Shaping a nanobody against a FeoA domain

The target is a FeoA domain protein from Eubacteriales, a member of a family associated with bacterial ferrous iron uptake. The sequence used may be just one domain of the protein.

Target sequence: MRLSELERGRKARIVCLELEQTIVKRLMALGVIPGSPIEWIGSGPLKDPQIYRVRGCQFALRFEEAQRIRVEEMREGLCARLR

The site lies where a helix meets neighbouring strands, a largely hydrophobic patch with charged residues around it. The binder is a nanobody of 126 residues.

Starting nanobody: QVQLQESGGGLVQAGGSLRLSCAASGGISSINYMAWFRQAPGKAREFAAGIATVGGWTDYEDSVKGRFTISRDNAKNTMYLQMNSLKPEDTAVYYCAASKVLSAFSGLPRGLADYWGKGTQVTVSS

Computed backbone of the complex, before any changes:
Amino acid sequence: MRLSELERGRKARIVCLELEQTIVKRLMALGVIPGSPIEWIGSGPLKDPQIYRVRGCQFALRFEEAQRIRVEEMREGLCARLR
Amino acid sequence: QVQLQESGGGLVQAGGSLRLSCAASGGISSINYMAWFRQAPGKAREFAAGIATVGGWTDYEDSVKGRFTISRDNAKNTMYLQMNSLKPEDTAVYYCAASKVLSAFSGLPRGLADYWGKGTQVTVSS
């Protein structure tokens, strides 16, 4: 699925970043890399920008940039429920 | 609460230079992006230049690229805008802005700015 399809209350892991290298380097500097869990926080008017969180860091993407990030929905594990 | 105070505005001839400063105080550890917006007479307030406080990357509106340089002094929590080769169309009130949300794309939408300064007037005469 695409990151732009992620809904509130759902968690996903990043699969790959299909973006220009400048944006990829910025995201990697924030720990936004394949395997990282990501959640949707909100958006501006007309669903742009999209606001996400990875490991406590909130960042904004354009809707079209969020469409270029592949994610997989996280399955809840027993360990994830303990916290 | 974060407070932003601009300085360095004024009147300058076309082709001249100015350096704007924005001093940040208060709960500044929550700020992840700082920017300069400008509002020309009768126009909307628009992004001009920005800088990430983490990673240090900079963004510029196309009309100011190569003429304006944004920078930040981490020790003083002060952001600067060096404006060279000024044109009459650069005449505007310049606002310092700060956001708790880090813009990963080029620029900062006005609605993501959490804190604003009062603005400083820049007037470029022909």

All structures here are computer models, so every effect on binding is a prediction and none is a measurement. Residues are numbered sequentially along each chain, without an antibody numbering scheme.

At the start, the nanobody's CDR2 loop faces the helix: Trp57 rests on target Arg26 and Leu30, and Asp59 forms a salt bridge with that arginine. Its CDR3 loop follows the target strand from Gln58 to Leu61, with backbone hydrogen bonds from Leu102 and Ala104 and packing from Val101 and Phe105 on either side. Each round makes one or more swaps in the current lead, the best nanobody so far, and is compared with it.

Round 1. What happens with Val101 to Thr and Phe105 to Tyr? Result: Predicted binding is essentially unchanged, and the starting design remains the current lead. Thr101 gains a hydrogen bond to target Gln58 but loses valine's packing against target Ile51. Tyr105 keeps phenylalanine's contacts with target Pro49, Ala60, Leu61 and Arg62 and also reaches Glu65. The gains and the loss may offset each other.

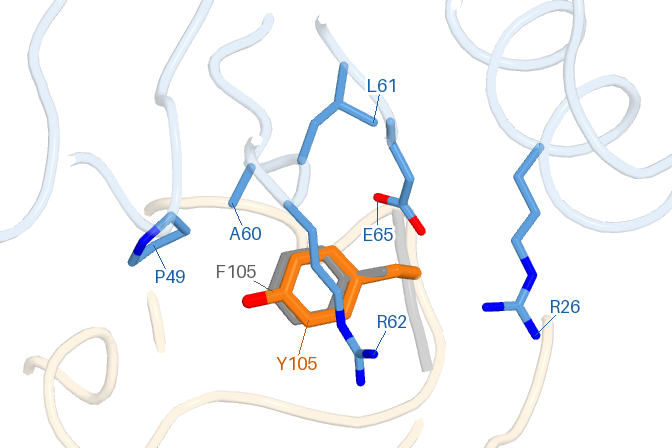
Phe105 to Tyr near target Pro49, Arg62 and Glu65, with the old side chain gray, the new one orange and target residues blue. Dashes in these pictures mark polar contacts in a single prediction; the description keeps to bonds found in a majority of the models.

Round 2. How does the nanobody fare with Thr58 to Ser, Asp59 to Arg and Ser106 to Asn? Result: The swaps are predicted to impair binding severely, and no reliable bound structure emerges. Thr58 and Ser106 only graze target Arg26 in the current lead, whereas Asp59 pairs with its charge. Placing one arginine opposite another is the likeliest problem, though it is not tested alone.

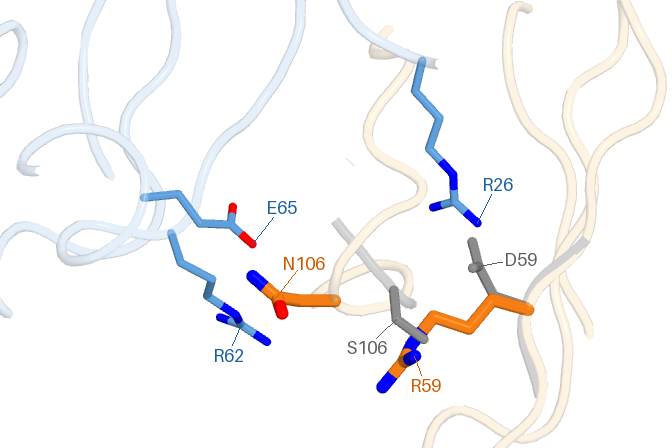
Asp59 to Arg and Ser106 to Asn, laid onto the earlier design's pose near target Arg26, Arg62 and Glu65.

Round 3. What follows from Thr58 to Ile, Val101 to Leu and Phe105 to Leu? Result: This variant is expected to be a much weaker binder, with an uncertain placement on the target. All the new residues are hydrophobic, but their shapes differ from the old ones. Leu101 may be too long for valine's place beside target Ile51 and Phe59, and Leu105 lacks the flat ring that lies against target Pro49 and Arg62.

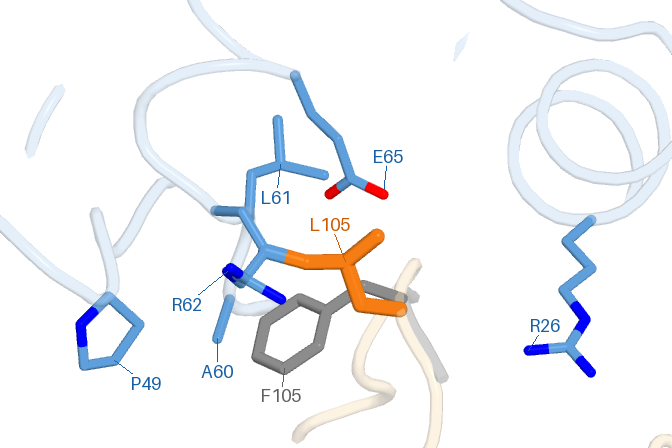
Phe105 to Leu among target Pro49, Ala60, Leu61 and Arg62.

Round 4. What about Trp57 to Gln, Ser103 to Gln and Phe105 to His? Result: Together they are predicted to diminish binding sharply, and the model finds no convincing fit. Trp57 covers target Arg26 and Leu30 in the current lead, while Phe105 covers the patch around target Pro49. Making both smaller and more polar probably sacrifices buried surface. The share owed to Gln103, replacing a serine that just brushes target Ala60, is unknown.

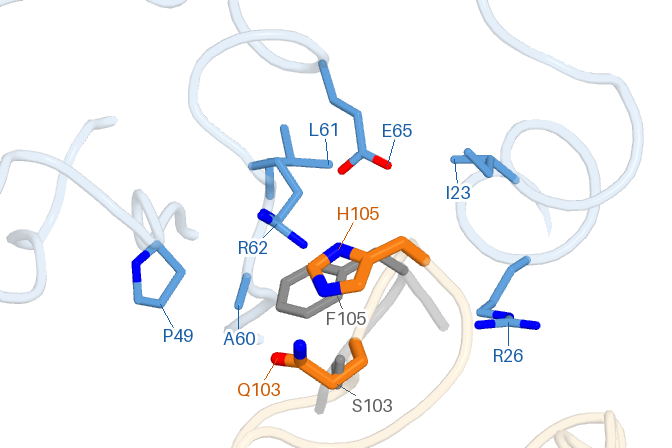
Phe105 to His and Ser103 to Gln near target Pro49, Ala60 and Arg62.

Round 5. What does Ala104 to Gln do alone? Result: It is predicted to impair binding greatly, leaving no dependable model of the complex. The backbone of Ala104 hydrogen-bonds to target Arg26 and Ala60, holding its side chain near target Leu27 and Leu61. A long, polar glutamine probably suits these close, oily surroundings poorly.

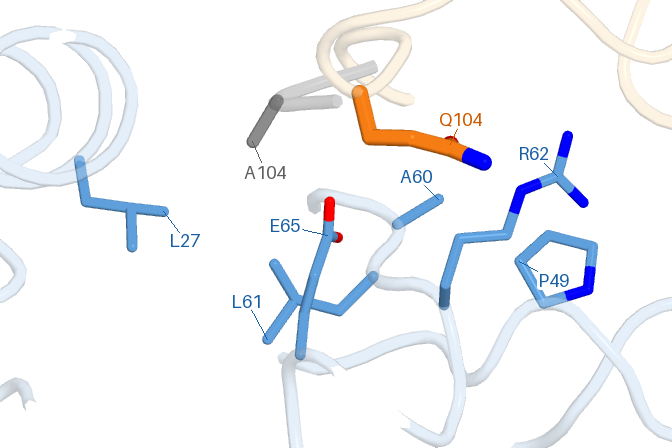
Ala104 to Gln beside target Leu27, Ala60 and Leu61.

Round 6. How do Leu102 to Val and Phe105 to Tyr play out? Result: The variant is expected to be a stronger binder and becomes the current lead. Val102 keeps leucine's contact with target Leu30 and its backbone bonds to target Gln58 and Ala60, and now also packs against target Phe59. Tyr105 touches the same residues as phenylalanine. Valine's preference for strand geometry may help, but neither swap is isolated.

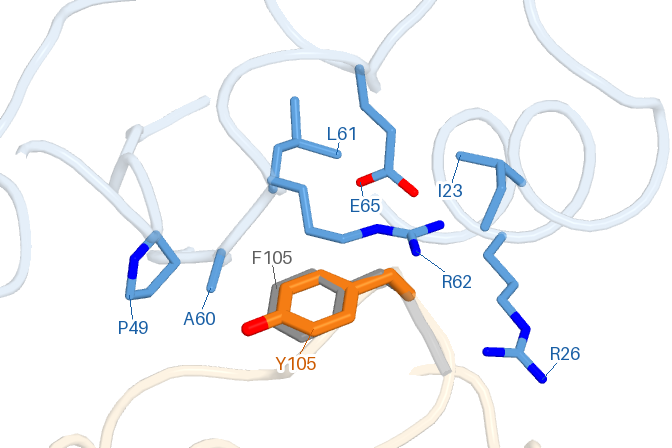
Phe105 to Tyr against target Pro49, Ala60, Leu61 and Arg62.

Round 7. What comes of Ser103 to Thr and Tyr105 to Arg? Result: The pair is predicted to diminish binding steeply, with no trustworthy bound arrangement. Ser103 has little contact to lose, but Tyr105 lies across target Pro49, Ala60, Leu61 and Arg62. Arginine removes the ring and brings positive charge near target Arg62, making it the more plausible cause.

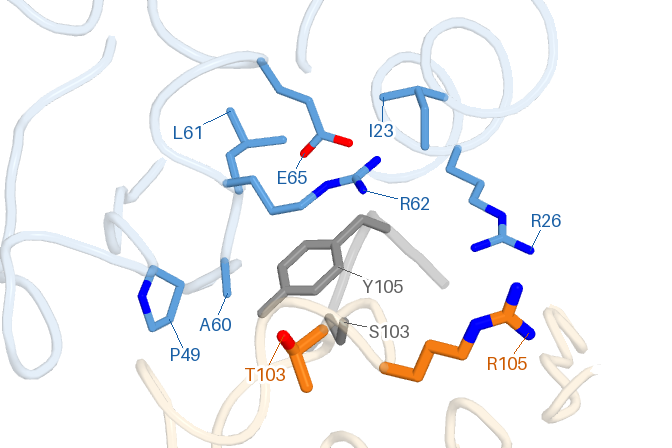
Tyr105 to Arg and Ser103 to Thr, laid onto the earlier design's pose near target Pro49, Ala60 and Arg62.

Round 8. What is the effect of Ala104 to Gly? Result: This swap is predicted to impair binding. The backbone bond to target Ala60 survives, but the one to target Arg26 disappears. Glycine likely makes the loop more flexible, and it offers no side chain to the hydrophobic surface nearby.

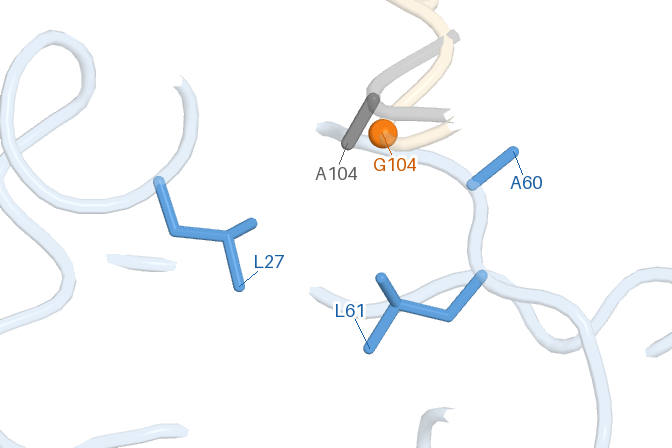
Ala104 to Gly near target Leu27, Ala60 and Leu61.

Round 9. Where do Asp59 to Thr, Pro109 to Leu and Leu112 to Phe take the design? Result: It is expected to be a weaker binder. Thr59 cannot form the salt bridge with target Arg26. Leu109 packs on target Pro49 and Ala60, more than proline managed, but Phe112 loses leucine's contact with that Pro49. The interface also shifts: the nanobody picks up target Cys57, Leu27 and Ile23, while Trp57 leaves target Leu30, Tyr105 leaves target Pro49, and Ala104 loses its backbone bond to target Ala60. The new packing apparently fails to cover these losses.

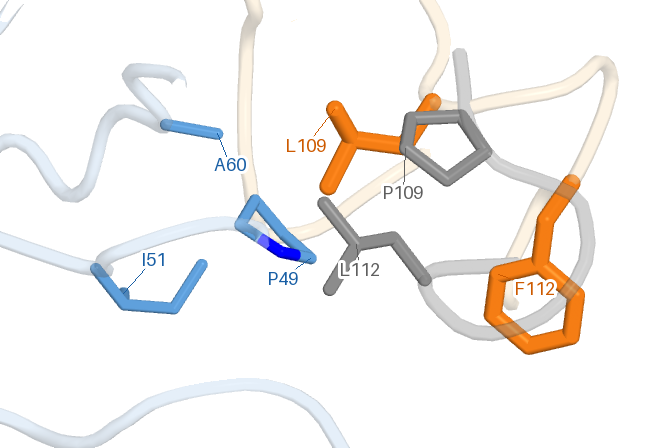
Pro109 to Leu and Leu112 to Phe near target Pro49, Ile51 and Ala60.

Round 10. What happens with Tyr105 to Trp and Ser106 to Leu? Result: A far weaker binder is expected. Trp105 keeps tyrosine's partners, reaches target Glu65 and adds a backbone hydrogen bond to target Arg26. Leu106, like serine, only skims that arginine. These contacts do not explain the drop.

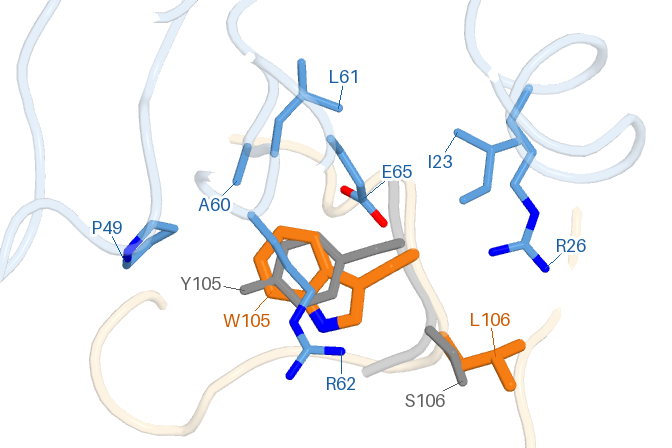
Tyr105 to Trp and Ser106 to Leu near target Arg26, Pro49, Arg62 and Glu65.

Round 11. How about Val54 to Trp, Val102 to Leu and Pro109 to Ser? Result: The combination is predicted to impair binding heavily, and its position on the target is unresolved. Leu102 sits against target Leu30 in the starting design, so it is unlikely to account for everything. Tryptophan may crowd the spot where Val54 meets the same Leu30, and losing Pro109 may loosen CDR3.

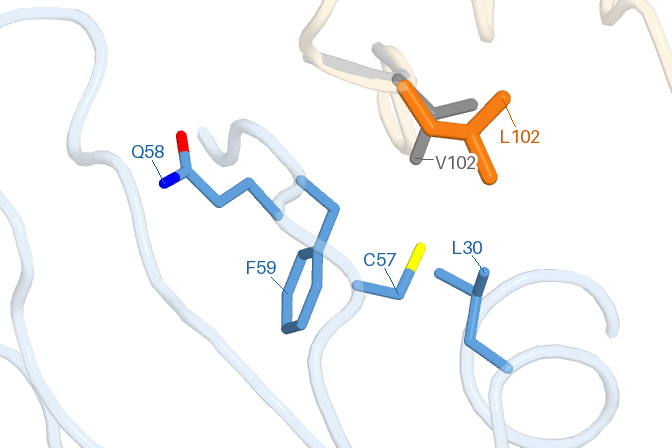
Val102 to Leu beside target Leu30, Cys57, Gln58 and Phe59.

Round 12. What does Ser103 to Ala do? Result: Binding is predicted to stay about level, so the current lead stands. Both residues merely brush target Ala60, which suggests that the serine hydroxyl contributes little. Ala104 now touches target Leu27 and Tyr105 reaches target Glu65, without evident benefit.

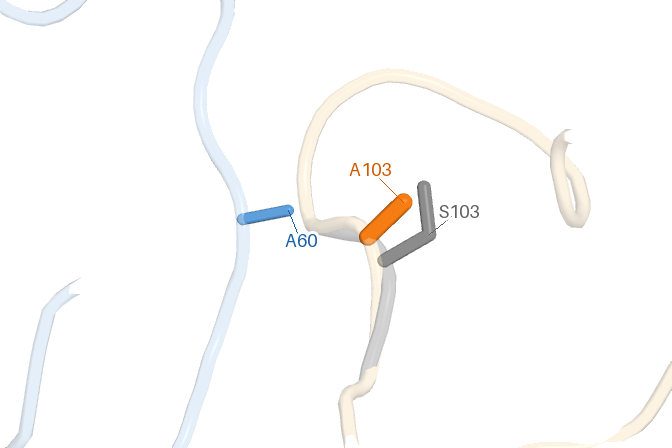
Ser103 to Ala next to target Ala60.

Round 13. What follows from Val54 to Ile, Val101 to Pro and Ala104 to Leu? Result: These swaps are predicted to diminish binding drastically, and no credible complex is found. Proline could distort the backbone just before Val102 pairs with the target strand, and leucine may be too long for alanine's place near target Leu27 and Phe59. Ile54 is a milder change beside target Leu30, but the effects cannot be separated.

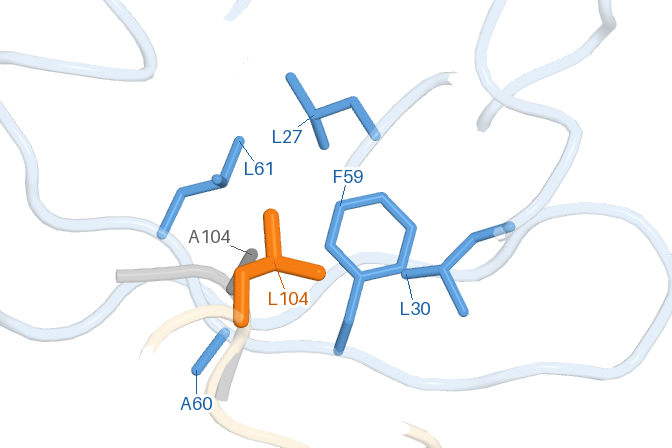
Ala104 to Leu among target Leu27, Leu30, Phe59 and Leu61.

Round 14. How does the design respond to Ala104 to Val, Ser106 to Asn and Ala113 to Val? Result: The set is predicted to boost binding, and all three swaps enter the current lead. Val104 retains alanine's backbone bonds and adds packing against target Ile23, Leu27, Phe59 and Leu61. Position 106 still only grazes target Arg26, and position 113 makes no lasting contact. Filling the hydrophobic hollow with a compact side chain is the likeliest explanation, although Val104 is not tested alone.

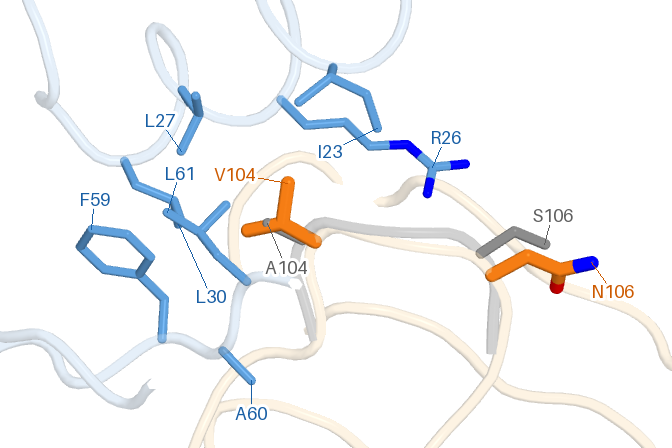
Ala104 to Val and Ser106 to Asn near target Ile23, Arg26, Leu27, Phe59 and Leu61.

Round 15. What comes of Trp57 to Phe, Val101 to Tyr and Tyr105 to Lys? Result: This nanobody is expected to be a much weaker binder, and the model cannot place it with confidence. Phe57 offers less surface to target Arg26 and Leu30, Tyr101 may crowd the target strand, and Lys105 trades a ring for positive charge near target Arg62. Any of these could contribute.

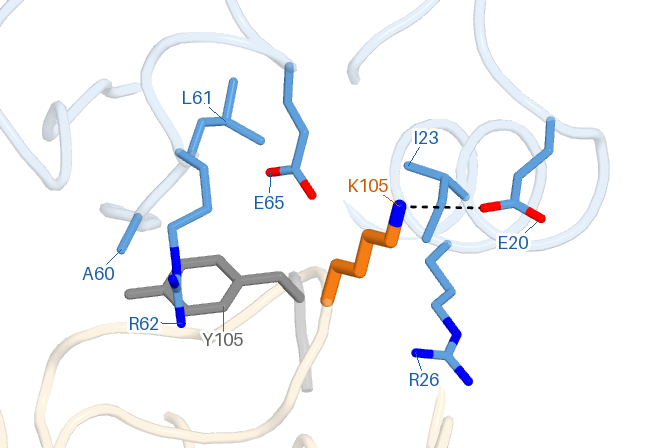
Tyr105 to Lys near target Arg26, Leu61, Arg62 and Glu65.

Round 16. What is the effect of Leu108 to Phe? Result: The swap is predicted to improve binding and joins the current lead. Neither side chain touches the target consistently, and Val102 even loses its packing on target Phe59, so the contacts give no explanation. The ring might steady CDR3 from within the nanobody.

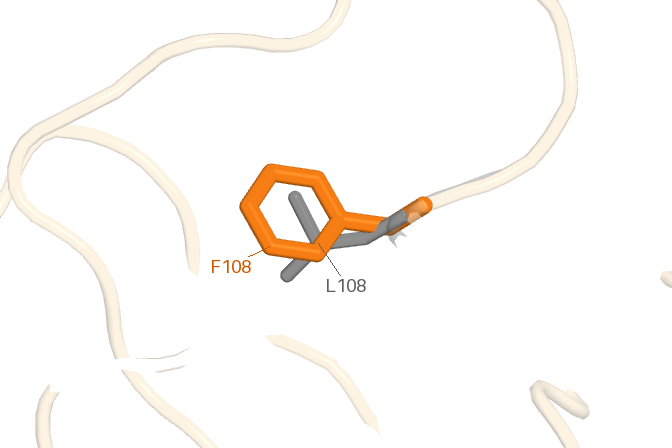
Leu108 to Phe, with no target residue close enough to be drawn.

Round 17. What happens with Asp59 to Thr, Tyr105 to Ala and Asn106 to Gln? Result: They are predicted to diminish binding greatly. The salt bridge to target Arg26 goes, and tyrosine's broad packing shrinks to glancing contacts with target Ile23, Arg26 and Glu65. Gln106 drops asparagine's faint contacts, and Val104 loses its backbone bond to target Ala60. Removing a charge pair and a ring together probably unsettles the loop.

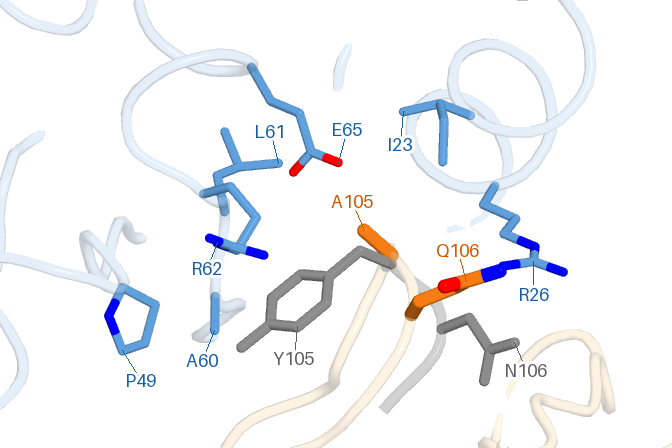
Tyr105 to Ala and Asn106 to Gln near target Ile23, Arg26, Pro49 and Glu65.

Round 18. How do Lys100 to Gln, Ser103 to Asn and Pro109 to Val fare? Result: The variant is expected to be a weaker binder. Gln100 hydrogen-bonds to target Gln58, which lysine only brushed, and Val102 regains target Phe59. Asn103 stays in light contact with target Ala60, and Val109 packs on target Pro49 as proline did. However, Val104 loses its backbone bond to target Ala60, perhaps because the loop changes shape, and that may outweigh the gains.

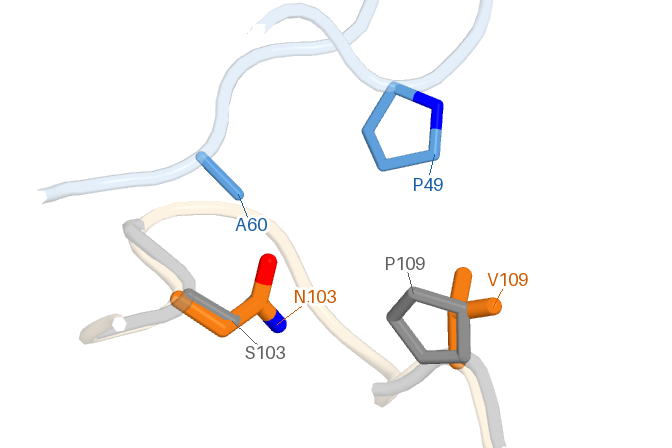
Pro109 to Val and Ser103 to Asn near target Pro49 and Ala60.

The best design overall is the lead from round 16. It carries Leu102 to Val, Ala104 to Val, Phe105 to Tyr, Ser106 to Asn, Leu108 to Phe and Ala113 to Val. It is expected to be a far stronger binder than the starting nanobody, and its interface is modeled with confidence.

Final nanobody: QVQLQESGGGLVQAGGSLRLSCAASGGISSINYMAWFRQAPGKAREFAAGIATVGGWTDYEDSVKGRFTISRDNAKNTMYLQMNSLKPEDTAVYYCAASKVVSVYNGFPRGLVDYWGKGTQVTVSS

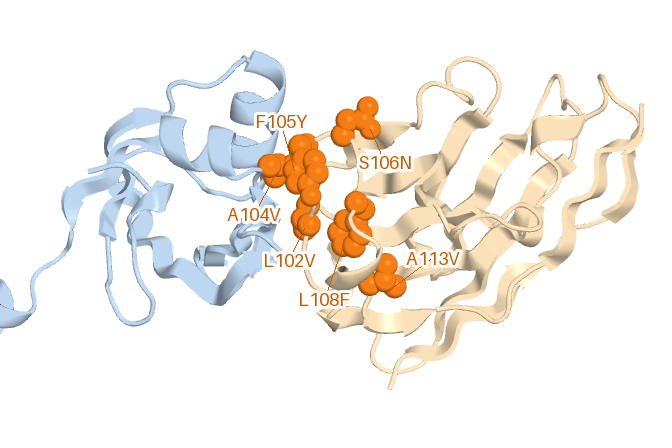
The final complex, with the target pale blue, the nanobody pale orange and side chains that differ from the start as orange spheres.

What does this target want from a binder? The predictions favor a CDR3 that pairs its backbone with target Gln58 and Ala60 through positions 102 and 104, with compact hydrophobic side chains at 101, 102 and 104. Valine serves at each, and at 104 it fills the hollow by target Leu27, Phe59 and Leu61. They favor tyrosine or phenylalanine at 105, lying across target Pro49 and Arg62. Pro109 and Leu112 add packing on target Pro49 and Ile51, and Phe108 helps without steady contact. In CDR2, they favor keeping Val54 and Trp57 against target Leu30, and the negative Asp59 opposite target Arg26.

The predictions argue against glycine or glutamine at 104. More tentatively, since these swaps come in groups, they argue against removing the charge at 59, placing a positive, small or oversized residue at 105, adding bulk at 101 or 104, and replacing Pro109. Extra contacts are no guarantee of better predicted binding, especially when they come at the cost of backbone pairing with target Ala60.